The target is a BspA family leucine-rich repeat surface protein from Helicobacter.

Target sequence: MKHKPTNVFELKELVRNEKINLGDIDTSNVGSFGLLFQNSTRKDFSGIETWDTSNVTYMVGTFSGAKHFNQDISS

Starting minibinder: SLLNAGEVTEEEAKEVIKGYGKEILKLKEKAIANGIPPEKFKEVEKLVKKAESIETLEELEKLSEKIMKEYNKIIEAQQ

This is the structural model for those sequences.
Amino acid sequence: MKHKPTNVFELKELVRNEKINLGDIDTSNVGSFGLLFQNSTRKDFSGIETWDTSNVTYMVGTFSGAKHFNQDISS
Amino acid sequence: SLLNAGEVTEEEAKEVIKGYGKEILKLKEKAIANGIPPEKFKEVEKLVKKAESIETLEELEKLSEKIMKEYNKIIEAQQ
Repeated sequence: MKHKPTNVFELKELVRNEKINLGDIDTSNVGSFGLLFQNSTRKDFSGIETWDTSNVTYMVGTFSGAKHFNQDISS
Repeated sequence: SLLNAGEVTEEEAKEVIKGYGKEILKLKEKAIANGIPPEKFKEVEKLVKKAESIETLEELEKLSEKIMKEYNKIIEAQQ
């Protein structure tokens, strides 16, 4: 994997760069996903299904205002 | 997990920003070990505390953006 952030702020910076494939991010050292994709304009969330969330204790609002990630995609 | 974008309340957003405070404390401890002065975190810690007085989701989301911006300044100082 190309990226291994150690906190939510580094992870937010990575996910805001739409040229970075989410599947290239190792999330195993991140403790929070709170507001991670807040108001995101990202259109392609491919690769997010590979994320390790075992150390994540805060996930509230991960997709708050993310226009292209909604209930229809998650079902 | 909470996957729906429209279901975050003001109270939940405040809890998220409090969680950011815990992440900042962890970063501050690591930064001290790497020679970054802890006072570099003063502004971002102030922003985290401001969540207690903000009552709208829109303002709390804007606050999280300000926190991210201040964090980026700290990251630049590490390079």

Every structure described here, and every gain, loss or lack of change in binding, is computed rather than measured.

The first mutant, E7P+A51G, is expected to be a stronger binder than the starting design and becomes the baseline. In the binder's N-terminal loop, E7 has no lasting contact, whereas P7 grazes target S64, and nearby binder A5 gains a backbone hydrogen bond with target G65. Proline may stiffen the loop, although its effect cannot be separated from that of A51G, which lies off the interface in helix 2.

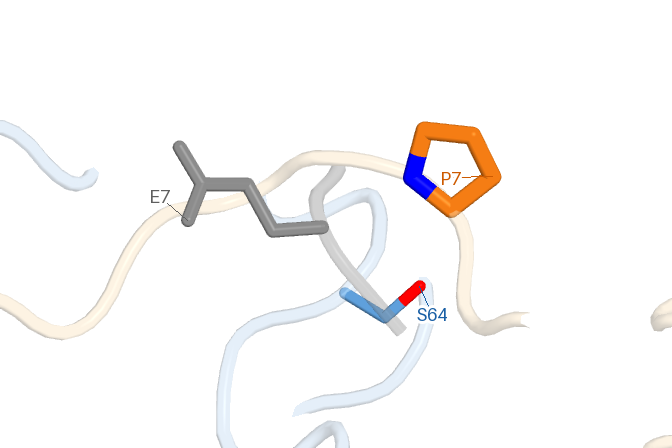
E7P beside target S64, with the old side chain gray, the new one orange and target residues blue. These views use one predicted model apiece and draw its polar contacts as dashes; the text follows the consensus of the predictions, so the two can differ.

With L60R, predicted binding is reduced. L60 in binder helix 3 rests against target L35, and the mutant cannot be placed reliably on the target. A charged side chain probably suits this nonpolar contact poorly.

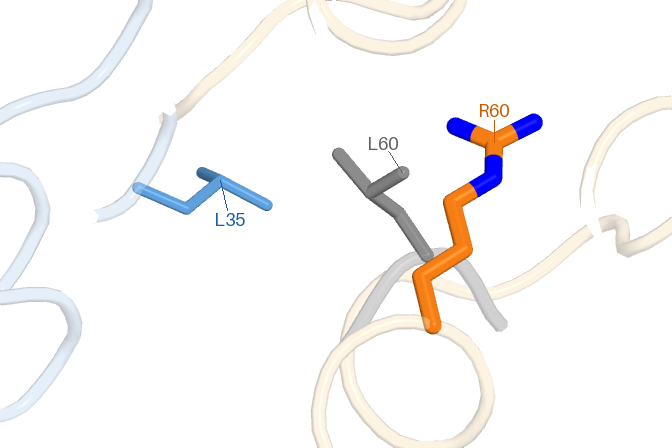
L60R beside target L35.

E23L+N72K is expected to be a weaker binder. Leucine in helix 1 touches target N7 and F9 but cannot reproduce the hydrogen bonds from binder E23 to the backbone of target V8 and G31. In helix 3, K72 replaces a hydrogen bond to target E13 with a salt bridge. Either substitution could be responsible.

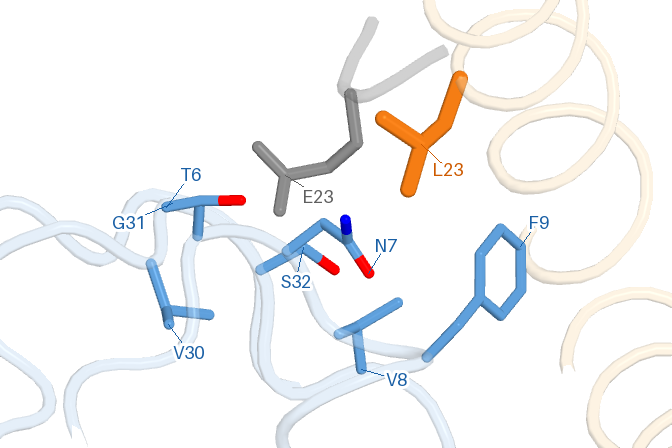
E23L among target N7, V8, F9 and G31.

For S1Y+E15W, predicted binding falls. The binder's first residue remains peripheral, while W15 lies against target Y58 and V60, which E15 only brushes. Binder E23 loses its hydrogen bond to target V8, so the added aromatic contact may come at a cost elsewhere.

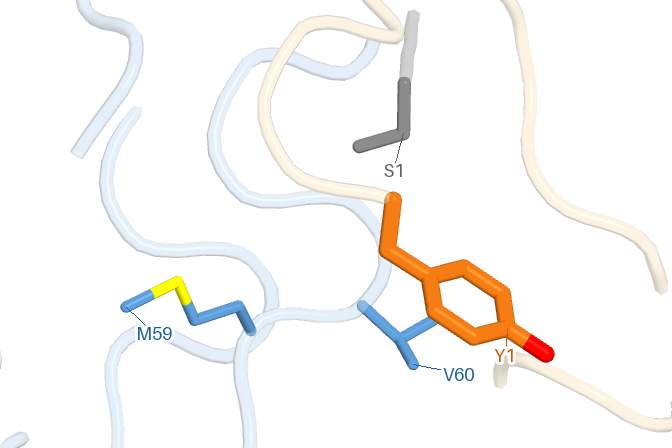
S1Y near target M59 and V60.

L60F lowers predicted binding. Replacing the leucine that meets target L35 leaves no dependable model of the complex. Since phenylalanine is also nonpolar, size or shape appears to matter here.

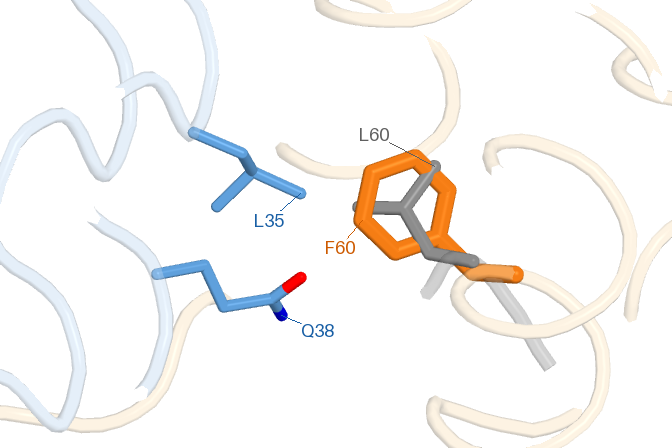
L60F beside target L35 and Q38.

The L60I+Y71R mutant is expected to bind more weakly. It alters both the leucine against target L35 and a tyrosine that contacts target F9 and hydrogen-bonds to target N7 and E10. Its placement is uncertain, and although the result fits a preference for leucine at position 60, losing the ring could also explain it.

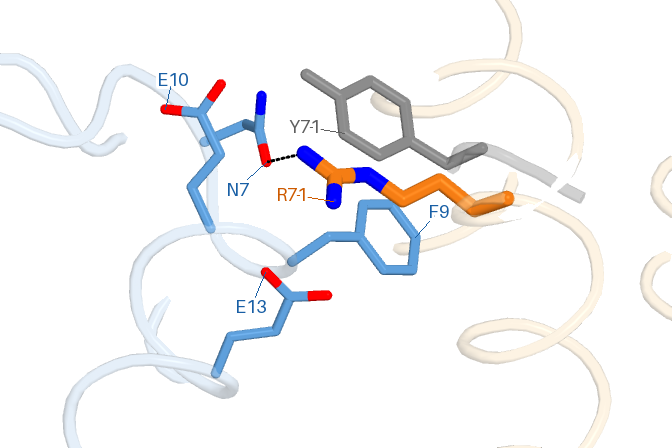
Y71R near target N7, F9, E10 and E13.

With E23V+E65D, predicted binding is improved, and both substitutions enter the baseline. V23 gives up the glutamate's hydrogen bonds for nonpolar contact with target F9. Binder E65 pairs only with target R16, whereas D65 forms salt bridges with target K12 and R16 and a hydrogen bond to target Q38. The shorter acid may fit this polar cluster better, though it is not tested alone.

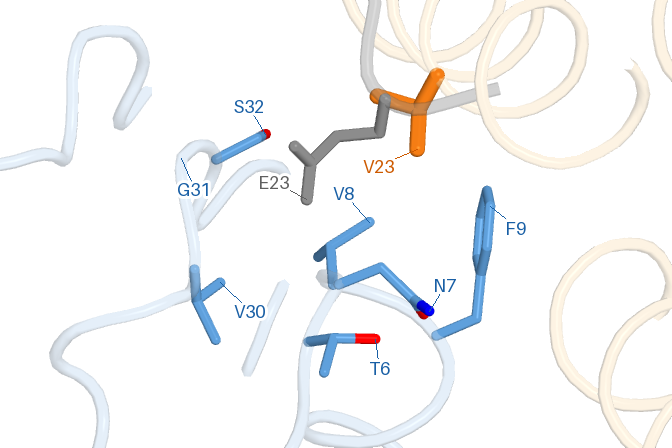
E23V among target N7, V8, F9 and G31.

Y20F+M68E+Y71I+N72E is expected to be a much weaker binder, and its bound position is unresolved. All four original residues contact target F9. Phenylalanine lacks the hydroxyl for the hydrogen bond to the backbone of target G34, and the glutamates replace neighbors of target E13, where they could be repelled.

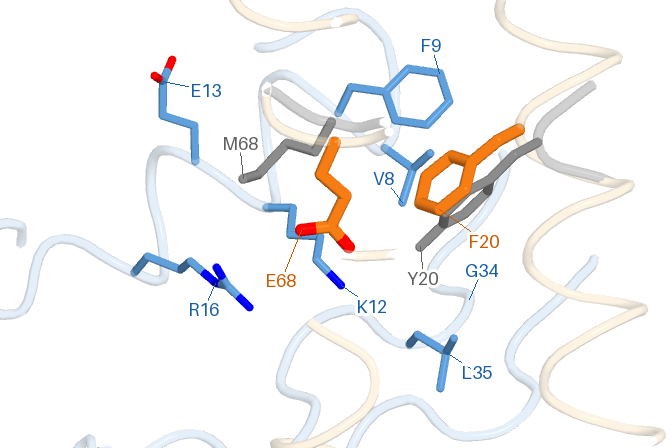
M68E and Y20F with target F9, K12, E13 and G34.

G19V+I32V sharply reduces predicted binding. Neither of these helix 1 positions has a persistent target contact in the baseline, and the mutant yields no reliable complex, so the contacts do not explain the loss.

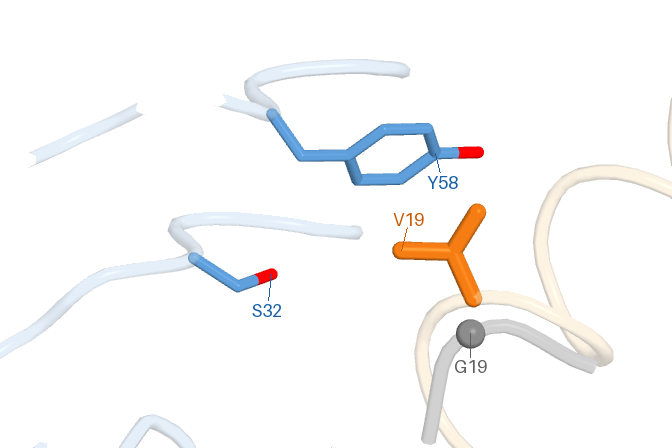
G19V near target S32 and Y58.

For A5G+V16L+E61Q+D65E, predicted binding is greatly reduced, with no clear binding mode. In the baseline, A5 bonds to the backbone of target G65, V16 nestles among target G34, L35, Y58 and V60, and both acids engage target Q38. Crowding by leucine and disruption of the polar network are both plausible causes.

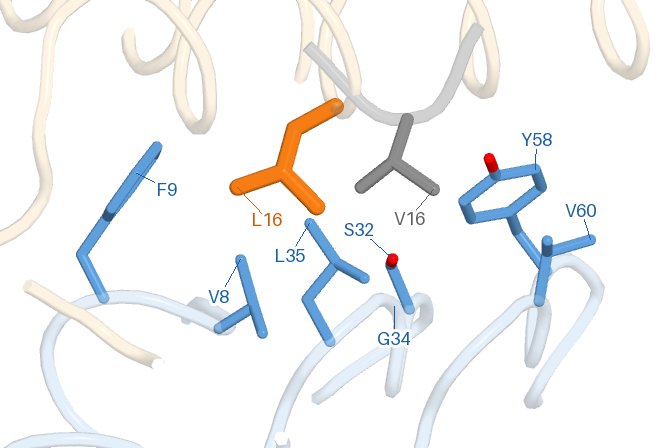
V16L among target G34, L35, Y58 and V60.

The N4W+I24Y mutant is expected to bind far more weakly. W4 reaches target F63 and I73, where N4 has no stable partner, and Y24 meets target F9 as isoleucine does. Binder S64 loses its hydrogen bond to target Q38, which hints that the larger rings disturb the fit but hardly accounts for so large a drop.

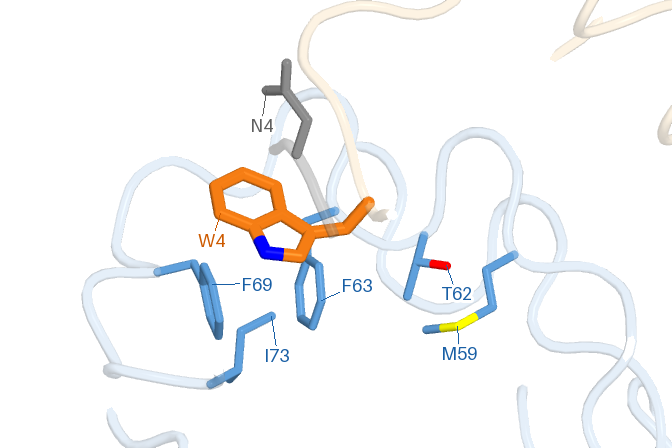
N4W near target F63, F69 and I73.

L27V leaves predicted binding essentially unchanged and is not kept. L27 in helix 1 contacts target N7 and F9, while the shorter valine only skims the asparagine. Binder V23 and Y71 gain contacts with target N7, which may compensate.

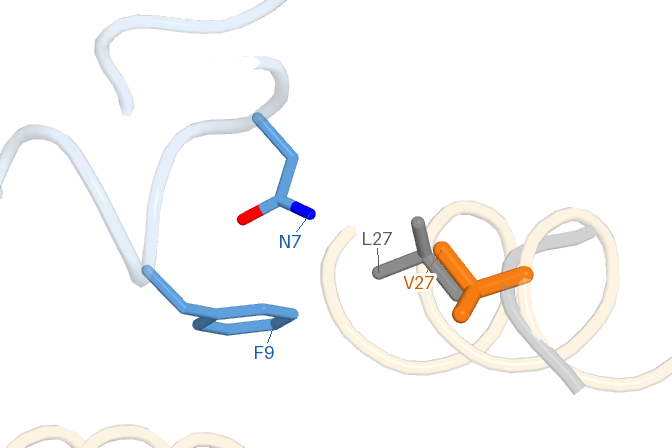
L27V beside target N7 and F9.

G19V+V23E+I32V+N34K is expected to be a stronger binder and becomes the baseline. V19 adds nonpolar contact with target Y58, the restored E23 still touches target F9, and binder V32 and K34 stay off the interface. Because G19V+I32V alone is strongly unfavorable, that pair's effect appears to depend on V23E, N34K or both, for reasons the contacts do not reveal.

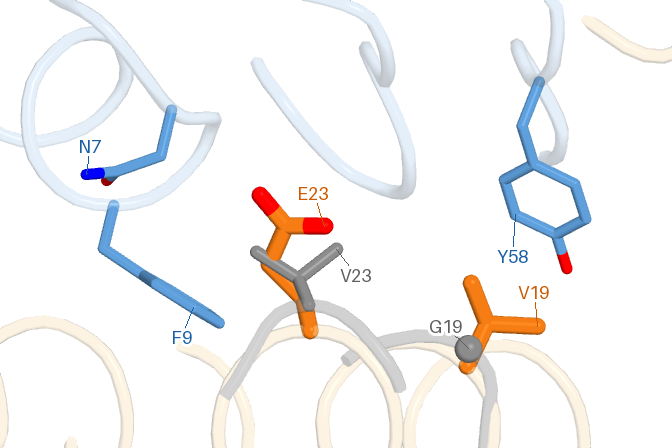
V23E and G19V with target N7, F9 and Y58.

With L27S+D65W, predicted binding is about the same, and the baseline stands. Serine loses the leucine's contacts with target N7 and F9. Tryptophan gives up the salt bridges but lies along target K12 and R16 and still hydrogen-bonds to target Q38. Its broad ring, along with new hydrogen bonds from the binder loop, may offset the losses.

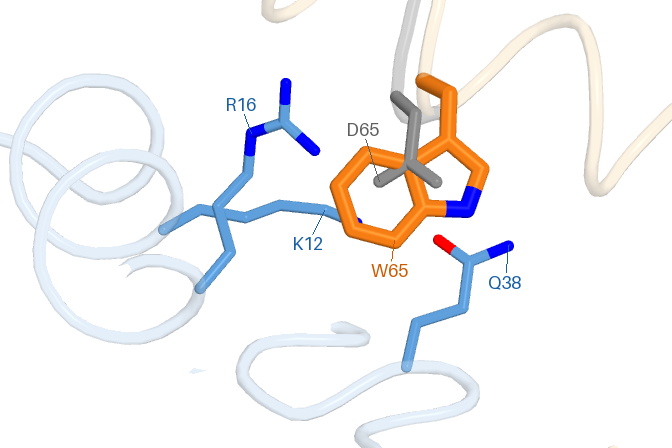
D65W among target K12, R16 and Q38.

G6Y+V16Y brings a large drop in predicted binding, and the mutant finds no convincing position on the target. Binder G6 sits at the edge of the interface, whereas V16 fills the patch formed by target G34, L35, Y58 and V60, where tyrosine may be too bulky.

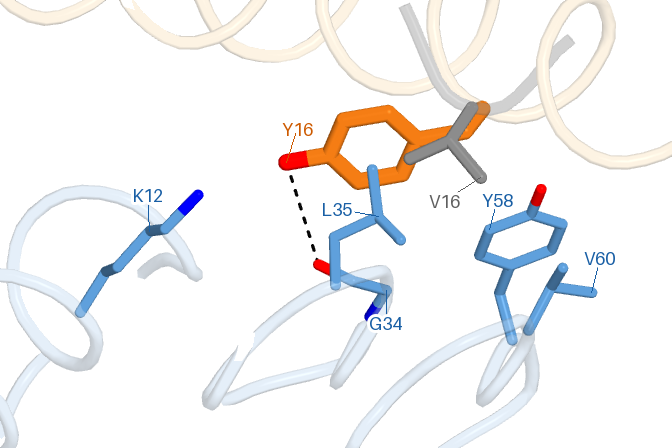
V16Y among target G34, L35, Y58 and V60.

G6Y alone improves predicted binding and is carried forward, pointing to V16Y as the cause of the preceding loss. G6 lightly touches target G61 and S64, and Y6 only grazes target S64 and G65. Binder A5 regains its backbone hydrogen bond with target G65, so the benefit may come from loop conformation.

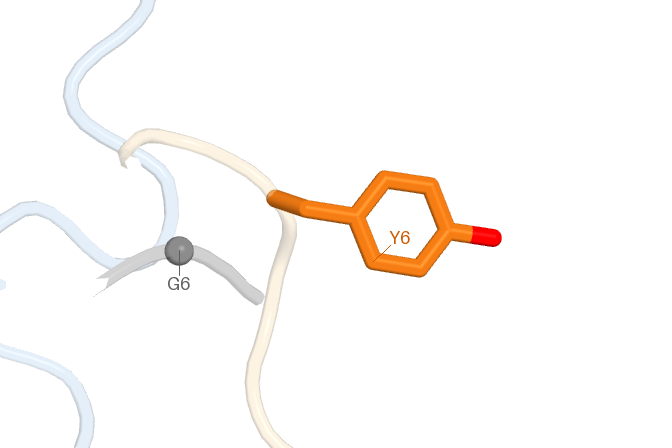
G6Y, with no target residue close enough to be drawn.

Y6G+P7E+V19G+D65E, which restores four starting residues, is expected to be a far weaker binder. G19 retains only slight contact with target Y58, and E65 keeps the salt bridge to target R16 but loses target K12 and Q38. With a presumably more flexible loop, binder V8 also releases target L35 and S64. These losses may act together.

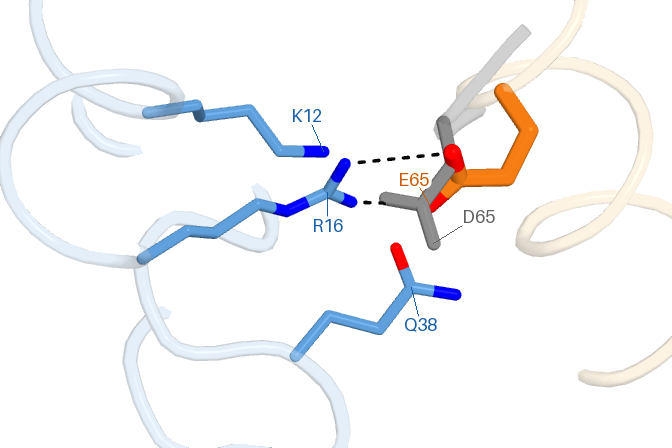
D65E among target K12, R16 and Q38.

For Y20L+L25P+E61D+S64M, predicted binding falls steeply, and no trustworthy complex emerges. Leucine and methionine cannot supply the side-chain hydrogen bonds from binder Y20 and S64 to target K12. The shorter D61 may miss target N39, and proline may distort helix 1 even though binder L25 has no regular target contact.

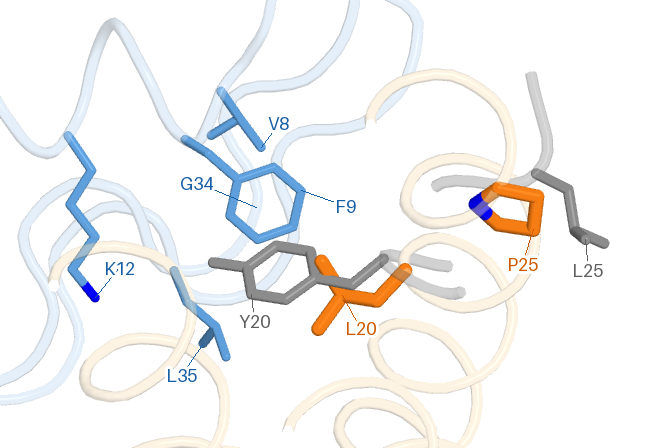
Y20L and L25P with target V8, F9, K12 and G34.

The best design overall carries G6Y+E7P+G19V+I32V+N34K+A51G+E65D. It is expected to be a much stronger binder than the starting design, and its interface is modelled with confidence.

Final sequence: SLLNAYPVTEEEAKEVIKVYGKEILKLKEKAVAKGIPPEKFKEVEKLVKKGESIETLEELEKLSDKIMKEYNKIIEAQQ

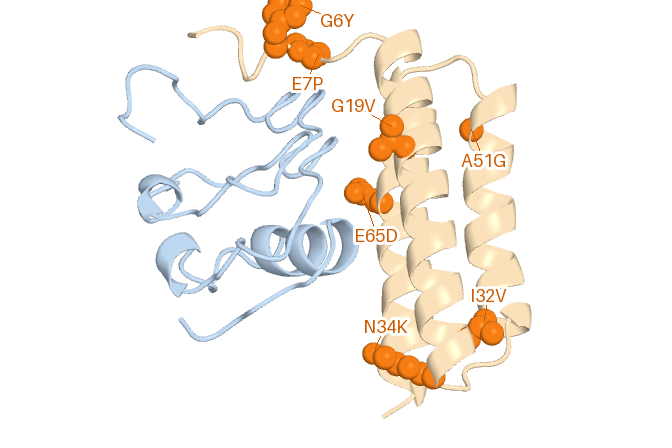
The final complex, with the target pale blue, the binder pale orange and side chains that differ from the start as orange spheres.

The predictions favor a binder that surrounds target F9 with largely nonpolar side chains, here Y20, I24, I67, M68 and Y71, with Y20 also hydrogen-bonding to target K12 and G34. The patch around target L35, Y58 and V60 suits a compact valine at binder position 16, while valine at 19 is favored only in some sequence contexts. Target K12, R16, Q38 and N39 are best served by binder E61, S64 and D65, although tryptophan at 65 is tolerated alongside L27S. In the binder loop, Y6 and P7 accompany backbone hydrogen bonds from A5 and V8 to target G65 and S64. Binder position 27 accepts smaller residues.

The predictions argue against replacing binder L60 or enlarging V16. Less certainly, because the evidence comes from combined substitutions, they also disfavor removing the Y20 hydroxyl, placing acids at binder positions 68 and 72, introducing proline into helix 1, and adding large rings at binder positions 4, 15 or 24.